How can a small protein grip a surface where a few hydrophobic side chains lie among arginines, glutamates and exposed backbone? It must cover the nonpolar patches while repaying the polar groups for the water they lose. That is the problem facing an 84-residue minibinder at this site on malonate decarboxylase holo-ACP synthase from Ferrimicrobium acidiphilum. All structures and binding effects here are computed, not measured, and rest on how a structure prediction model judges the interface.

Target sequence: MVISSATRRAGATKAAPRPHDLLRIDANTLISDDSATPQEWVSHCLSRTPWVVVRWSPAGNELVAVGVRGDDRVQRFAAWVPLSAINQILSPEDLVGHIDGIDPNFAVAEAAKSARDLFKTFGLTWGVTGSVGFTLATGFNAIHSASDLDLVVRVSAETVIGEREWKHISTSLASLPCRVDARISALIGEISLNEYVAAASEPVLVRTAEGPKLISDPLGAR

Starting binder, the first baseline: MIVEELIEEVIDYLLDKFRFLEDEENKEQFEDFYIQLIEYMMPKLKKLEGLSEEELEEKLEEEEEFFYRLVDEFFEDIKDDFDF

In silico complex, binder last:
């Protein structure tokens, strides 16, 4: 009797990927939408840096919607990967412990350290995304002198942050030495922090799995 | 009259910002947002009909700024699907 060594303890340790998670994959498992064939830069980038970013998408059966980053800002490729092809998942939160390793010549290095202190003060779970997140996860530098600090803050039903606290956070992030693009991730969807604060009682655009929706009081106004 | 003019201006702005949408997925999201924007603007502007002419002018300026910002945010959201 031969038992396959490919069997692993499925489902015991693997969390479902969420938008902004970074996935290390086998490059040959990338699935293009319809008849689209990946351009040559996609294969080159994945052979060097086999990491993709989870995208917002309607819930799929066993497939995860992902994006491939190229070296240029215009090089982005939307694709899918099987859950079974994922070798590693790094969340934005997983990367916070590595922000002291950012090259201190970049303004994002000081901004990231300041954001860490700020969110610790409020007891908020947060993480780095974008070029900073990609660099920390992969070791391949995607940070430039004009890079923004992209981050996500997690909100749950147990989060007790009100409008006054969000305004304080928004103001504090605006004082940092680089532009900060902060997103609130909640059950209803993803919201720009600055737009949430600026809207007061008006609806805001919420990114959902089915696309953007105009939603009044998306965090339940506490 | 003045309410319909504001709605037309915001819609023209939206169409101008998104006239370069070329794939079916972006077109579907655009059409969904267009409907949501109309459904939001119409009742809100209807509630302003009872205001004095001076109050109406002030409120329309505030609403105009907010509506344009919603369009801008939608445009940025579409771009962010491909800006990892």
């Amino acid at each position: 009797m031969v038992i396959s060594s490919a069997t692993r303890r499925a489902g015991a340790t693997k969390a479902a990927p969420r938008p902004h998670d970074l996935l290390r994959i086998d490059a040959n498992t990338l699935i293009s939408d319809d008849s689209a064939t990946p351009q040559e830069w996609v294969s080159h980038c994945l052979s060097r840096t086999p990491w993709v970013v989870v995208r917002w998408s309607p819930a799929g059966n066993e497939l995860v919607a992902v994006g491939v980053r190229g070296d240029d800002r215009v090089q982005r490729f939307a694709a899918w990967v099987p859950l079974s092809a994922i070798n590693q998942i790094l969340s934005p939160e997983d990367l916070v412990g590595h922000i002291d390793g950012i090259d201190p010549n970049f303004a994002v290095a000081e901004a990231a350290k300041s954001a860490r202190d700020l969110f610790k003060t409020f007891g908020l779970t947060w993480g780095v995304t974008g070029s900073v997140g990609f660099t920390l996860a992969t070791g391949f530098n995607a940070i430039h002198s004009a890079s923004d600090l992209d981050l996500v803050v997690r909100v749950s039903a147990e989060t007790v942050i009100g409008e006054r606290e969000w305004k304080h956070i928004s103001t504090s992030l605006a004082s940092l030495p680089c532009r900060v693009d902060a997103r609130i991730s909640a059950l209803i969807g993803e919201i720009s922090l600055n737009e949430y604060v600026a809207a007061a009682s008006e609806p805001v655009l919420v990114r959902t799995a089915e696309g953007p929706k105009l939603i009044s009081d998306p965090l339940g106004a506490r | 009259m003045i309410v319909e003019e504001l709605i037309e201006e915001v819609i023209d702005y939206l169409l101008d910002k998104f006239r370069f949408l070329e794939d079916e997925e972006n077109k579907e999201q655009f059409e969904d947002f267009y409907i949501q924007l109309i459904e939001y603007m119409m009742p809100k502007l209807k509630k302003l009909e009872g205001l004095s002419e001076e109050e109406l002018e002030e409120k329309l300026e505030e609403e105009e700024e907010f509506f344009y910002r919603l369009v801008d945010e939608f445009f940025e959201d579409i771009k962010d699907d491909f800006d990892f």

## Mutant 1

What do L70I, F82K and F84A do?

Result: The predicted effect is negative. The mutant cannot be placed reliably. Alanine lacks the ring that Phe84 lays against target Val53, Arg69 and Arg76, one possible cause.

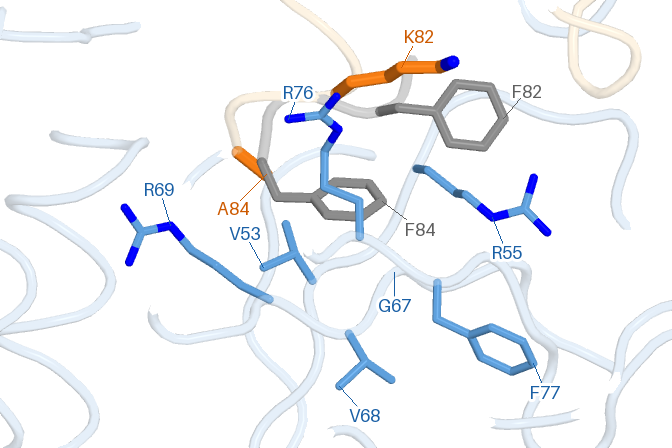
F84A and F82K near target Val53, Arg69 and Arg76, with old side chains gray, new ones orange and target residues blue. These views use one predicted model apiece and draw its polar contacts as dashes; the description keeps to bonds found in a majority of the models.

## Mutant 2

How do F33I, K44N, L70W and D83F fare?

Result: This mutant is expected to be a weaker binder. No dependable complex emerges. The mutations alter hydrophobic contacts with target Leu205 and Leu214 and remove charges that pair with target Glu202, Arg73 and Arg76.

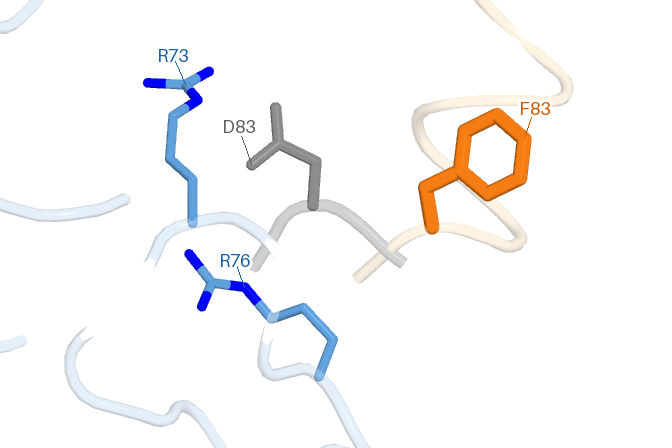
D83F, overlaid on the earlier pose, beside target Arg73 and Arg76.

## Mutant 3

What follows from Y40K, L70V, E73N and F84M?

Result: They are predicted to be harmful. The binding geometry becomes uncertain. Losing binder Tyr40, which hydrogen-bonds to target Glu202 and rests against Pro203, may contribute.

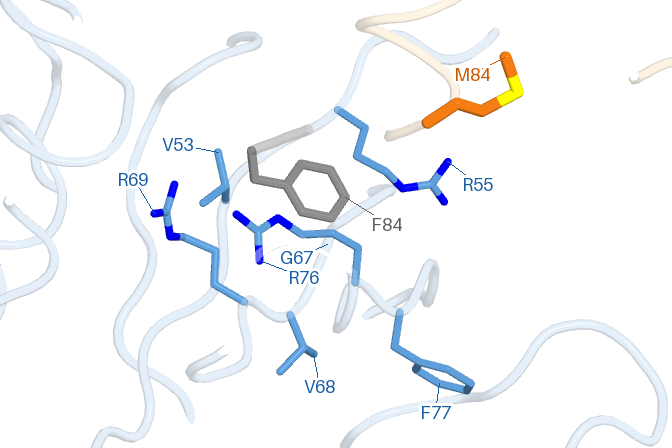
F84M, overlaid on the earlier pose, near target Val53, Arg69 and Arg76.

## Mutant 4

What does D83G do in the binder's tail?

Result: It is predicted to stabilize the complex greatly and enters the baseline. Salt bridges to target Arg73 and Arg76 give way to hydrogen bonds from the glycine backbone to target Arg69 and Ser131. The binder shifts, and its Glu73 reaches target Arg183 and Leu205. Glycine's flexibility may permit this fit.

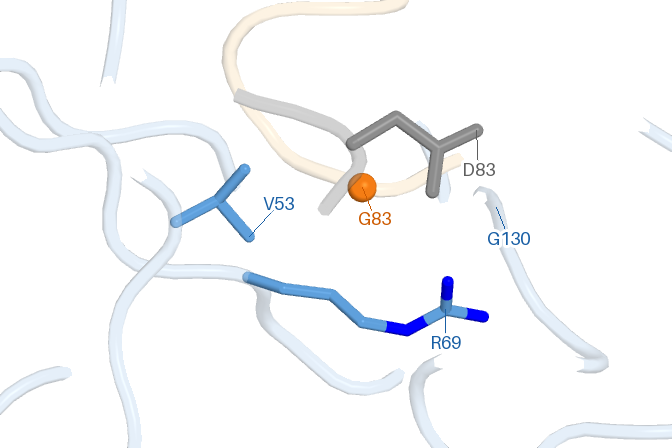
D83G, with the old binder overlaid on the new pose, near target Val53, Arg69 and Gly130.

## Mutant 5

How does the loop mutation L21Q fare?

Result: The predicted effect is strongly negative. Binder Leu21 has no lasting target contact and the mutant has no reliable placement, so contacts cannot explain this. Perhaps leucine supports the binder's own fold.

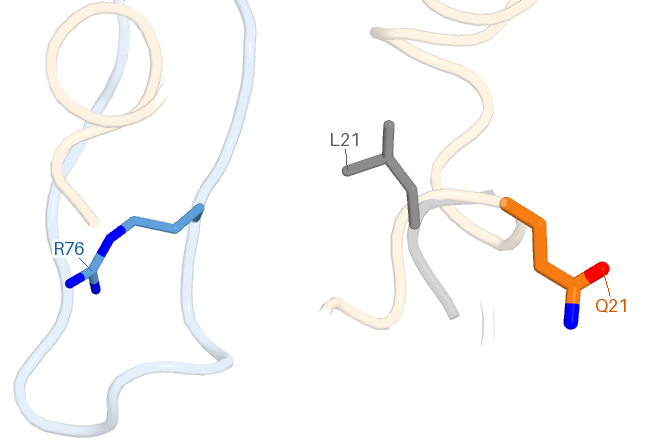
L21Q, shown with target Arg76.

## Mutant 6

What happens with Q29R, L37F and F66L?

Result: A much weaker binder is expected. Its position is unresolved. Gln29, in the binder's second helix, hydrogen-bonds to target Arg207, which might repel an arginine, though the other mutations could equally be responsible.

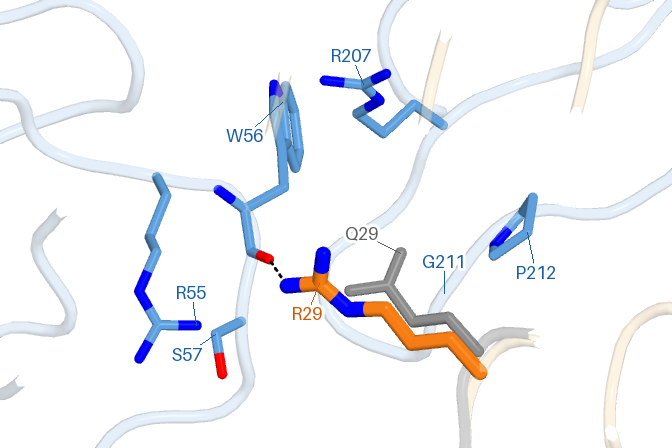
Q29R near target Arg55, Arg207 and Pro212.

## Mutant 7

What do E65V, D77M, D81P and F84S do together?

Result: They are predicted to be helpful, and all join the baseline. In the binder's third helix, Met77 gives up aspartate's salt bridge to target Arg183 but adds packing against Leu205, Val206 and Pro212, keeping the backbone hydrogen bond to Arg207. Binder Pro81 trades a salt bridge to that arginine for a backbone hydrogen bond, Ser84 only grazes the target, and Val65 makes no steady contact. The pose shifts, and better nonpolar coverage may explain the gain.

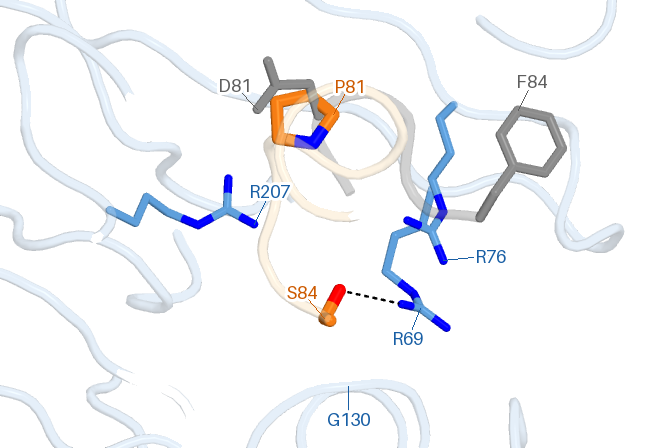
F84S and D81P, with the old binder overlaid on the new pose, near target Arg69, Arg76 and Arg207.

## Mutant 8

What is the effect of F33M, L70G and F74L?

Result: They are predicted to destabilize the complex severely. No convincing arrangement is found. The original side chains cover target Leu205, Pro212 and Leu214; glycine probably leaves a gap and may loosen the helix.

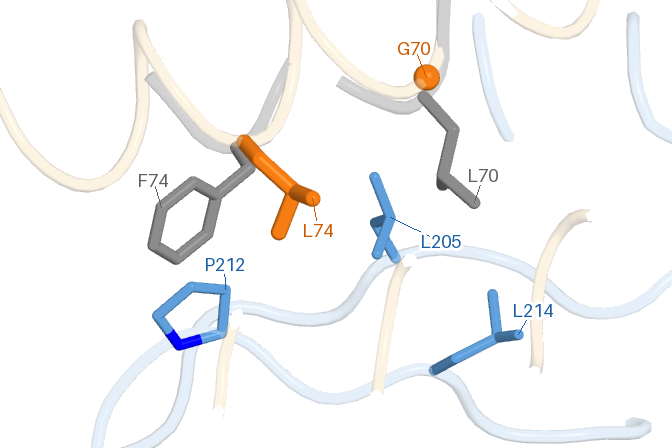
F74L and L70G beside target Leu205, Pro212 and Leu214.

## Mutant 9

Does Q36E change anything?

Result: It is predicted to be very harmful. Gln36, in the binder's second helix, hydrogen-bonds to the backbone of target Pro212 and Leu214 and leans on Lys213. Glutamate keeps only the Leu214 bond. Though similar in shape, it is charged and lacks the amide's hydrogen-bond donor, which probably suits this backbone poorly.

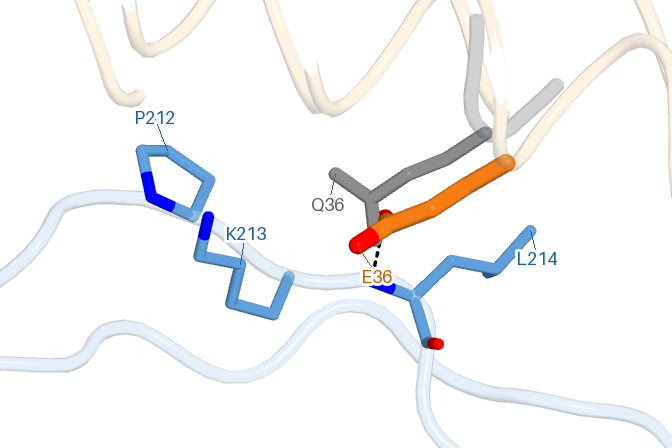
Q36E beside target Pro212, Lys213 and Leu214.

## Mutant 10

How do Q29S, F66R and M77L compare with the baseline?

Result: They are predicted to be harmless, with no clear gain, so the baseline stands. Binder Leu77 still covers target Leu205 and Pro212, while binder Ser29 and Arg66 touch less than their predecessors. Binder Gln36 loses its Pro212 hydrogen bond, suggesting that this loss alone does not explain Q36E.

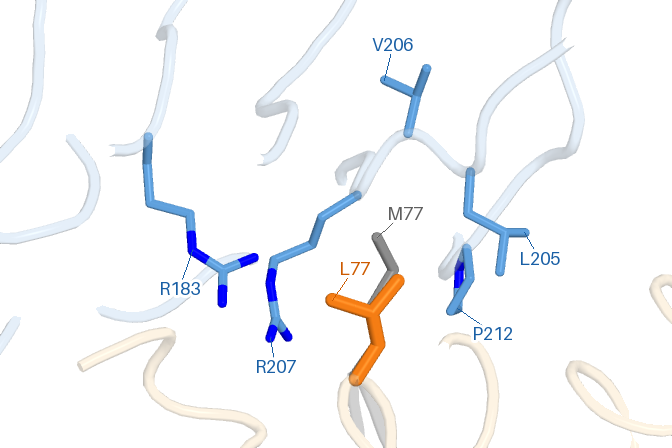
M77L near target Leu205, Arg207 and Pro212.

## Mutant 11

What comes of Y40L, F74L and S84T?

Result: This mutant is expected to be a far weaker binder. Its Leu40 still meets target Pro203 but loses tyrosine's hydrogen bond to Glu202 and contact with Leu214. Binder Leu74 no longer reaches target Leu205, and the tail's Thr84 remains marginal. Losing the tyrosine is a plausible cause, though not an isolated one.

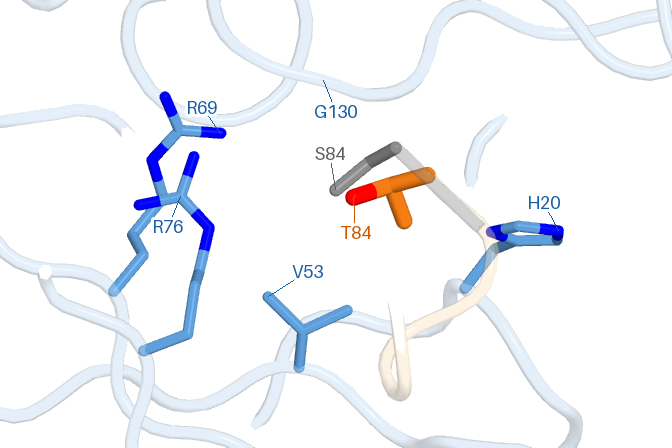
S84T near target His20, Val53 and Gly130.

## Mutant 12

What about D32E, F66Y, E73G and M77E?

Result: The predicted effect is negative. Binder Glu32 preserves the salt bridge to target Lys213, Tyr66 bonds to the target's Pro203 backbone, and Glu77 pairs with target Arg183 and Arg207. A helix-loosening glycine, or charge against the hydrophobic patch, may outweigh these contacts.

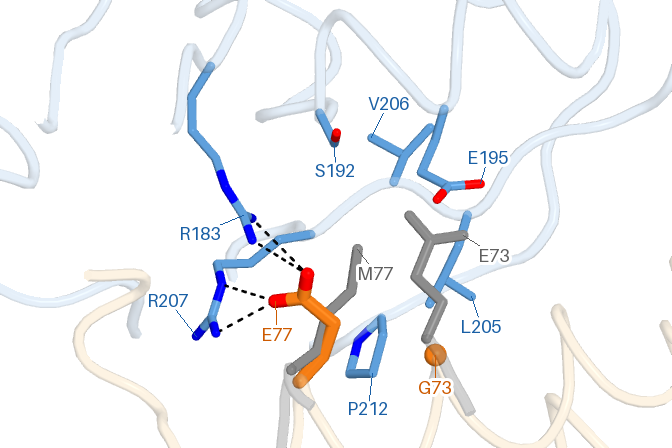
M77E and E73G near target Arg183, Glu195, Leu205 and Arg207.

## Mutant 13

How do L70K, F74H, D80E and F82Y fare?

Result: They are predicted to be highly harmful. The mutant finds no trustworthy position. Binder Leu70 lies against target Leu214, where burying a lysine could be costly.

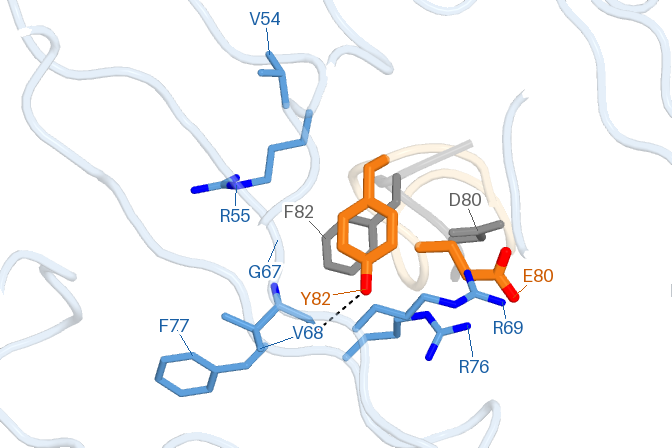
F82Y and D80E near target Arg55, Gly67 and Arg76.

## Mutant 14

What do D32F, G83E and S84R do?

Result: They are predicted to destabilize the complex. Binder Phe32 touches target Lys213 but cannot keep the salt bridge. Binder Glu83 gains bridges to target Arg183 and Arg207, possibly at the cost of useful flexibility, while Arg84 merely brushes the target.

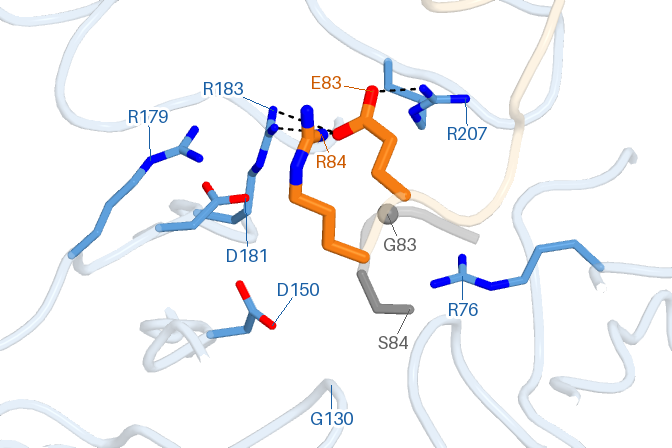
S84R and G83E near target Arg76, Arg183 and Arg207.

## Mutant 15

What follows from F66R, F74A and F82I?

Result: This mutant is expected to be a stronger binder and becomes the baseline. Its Ile82 leaves target Arg55 for Val53 and Arg69, retaining Gly67 and Arg76; the branched side chain may fit better. Binder Arg66 keeps only target Glu202, whose charge it complements. Binder Ala74 loses target Leu205 but stays on Pro212, which binder Ile78 now touches too.

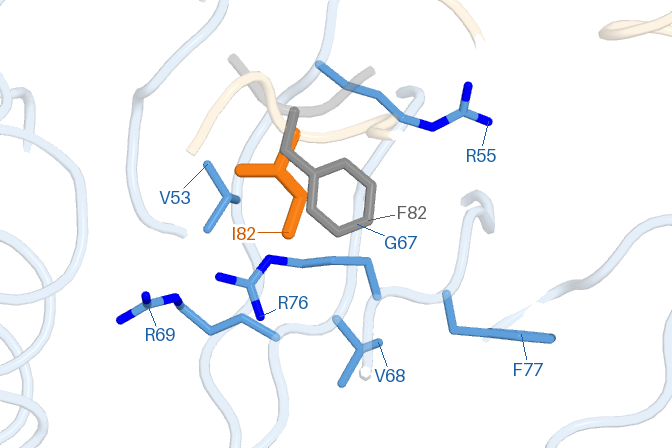
F82I near target Val53, Gly67, Arg69 and Arg76.

## Mutant 16

What happens with R69Q, D80E and P81E?

Result: The predicted effect is sharply negative. Replacing binder Arg69 removes a salt bridge to target Glu195, and replacing binder Pro81 removes packing against target Arg76 and Ala78. The new glutamates' bonds to target Arg207 and Arg55 apparently do not compensate.

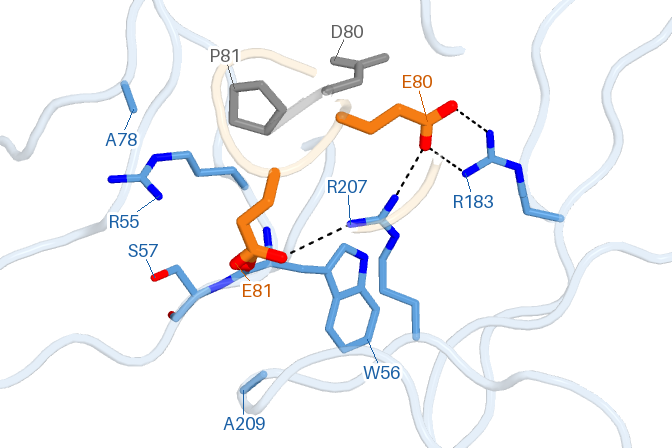
P81E and D80E near target Arg55, Ala78 and Arg207.

## What the predictions favor

Mutant 15 is the best design overall and is expected to bind far more strongly than the start. It carries E65V, F66R, F74A, D77M, D81P, F82I, D83G and F84S.

Final sequence: MIVEELIEEVIDYLLDKFRFLEDEENKEQFEDFYIQLIEYMMPKLKKLEGLSEEELEEKLEEEEVRFYRLVDEAFEMIKDPIGS

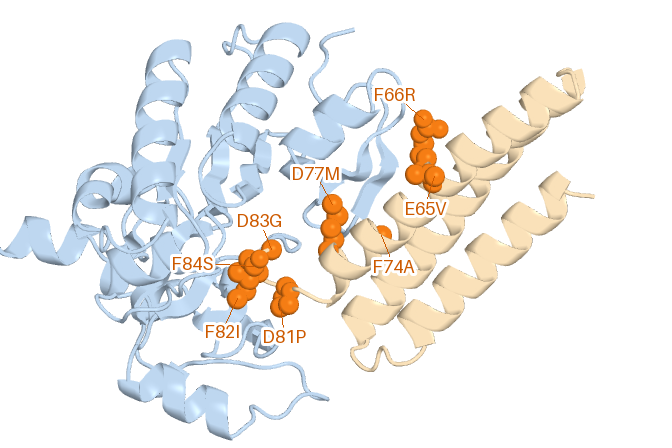
The final complex, with the target pale blue, the binder pale orange and side chains that differ from the start as orange spheres.

The predictions favor covering target Leu205, Pro212 and Leu214 with hydrophobic binder residues: Phe33, Leu70 and methionine or leucine at 77. Around these, they favor a neutral amide at 36 for the target backbone, tyrosine at 40 for target Glu202, an acid at 32 for target Lys213, and basic residues at 44 and 69 for target Glu202 and Glu195. In the binder's tail, they favor Pro81, Ile82 and Gly83.

Only the preferences for binder Gly83, Gln36 and Leu21 rest on single mutations; the others are inferred from contacts and grouped changes. The predictions argue against glutamate at 36, glutamine at 21 and disturbing Leu70. They also caution against adding acids simply to pair with the target's arginines, since extra salt bridges repeatedly accompany weaker predicted binding.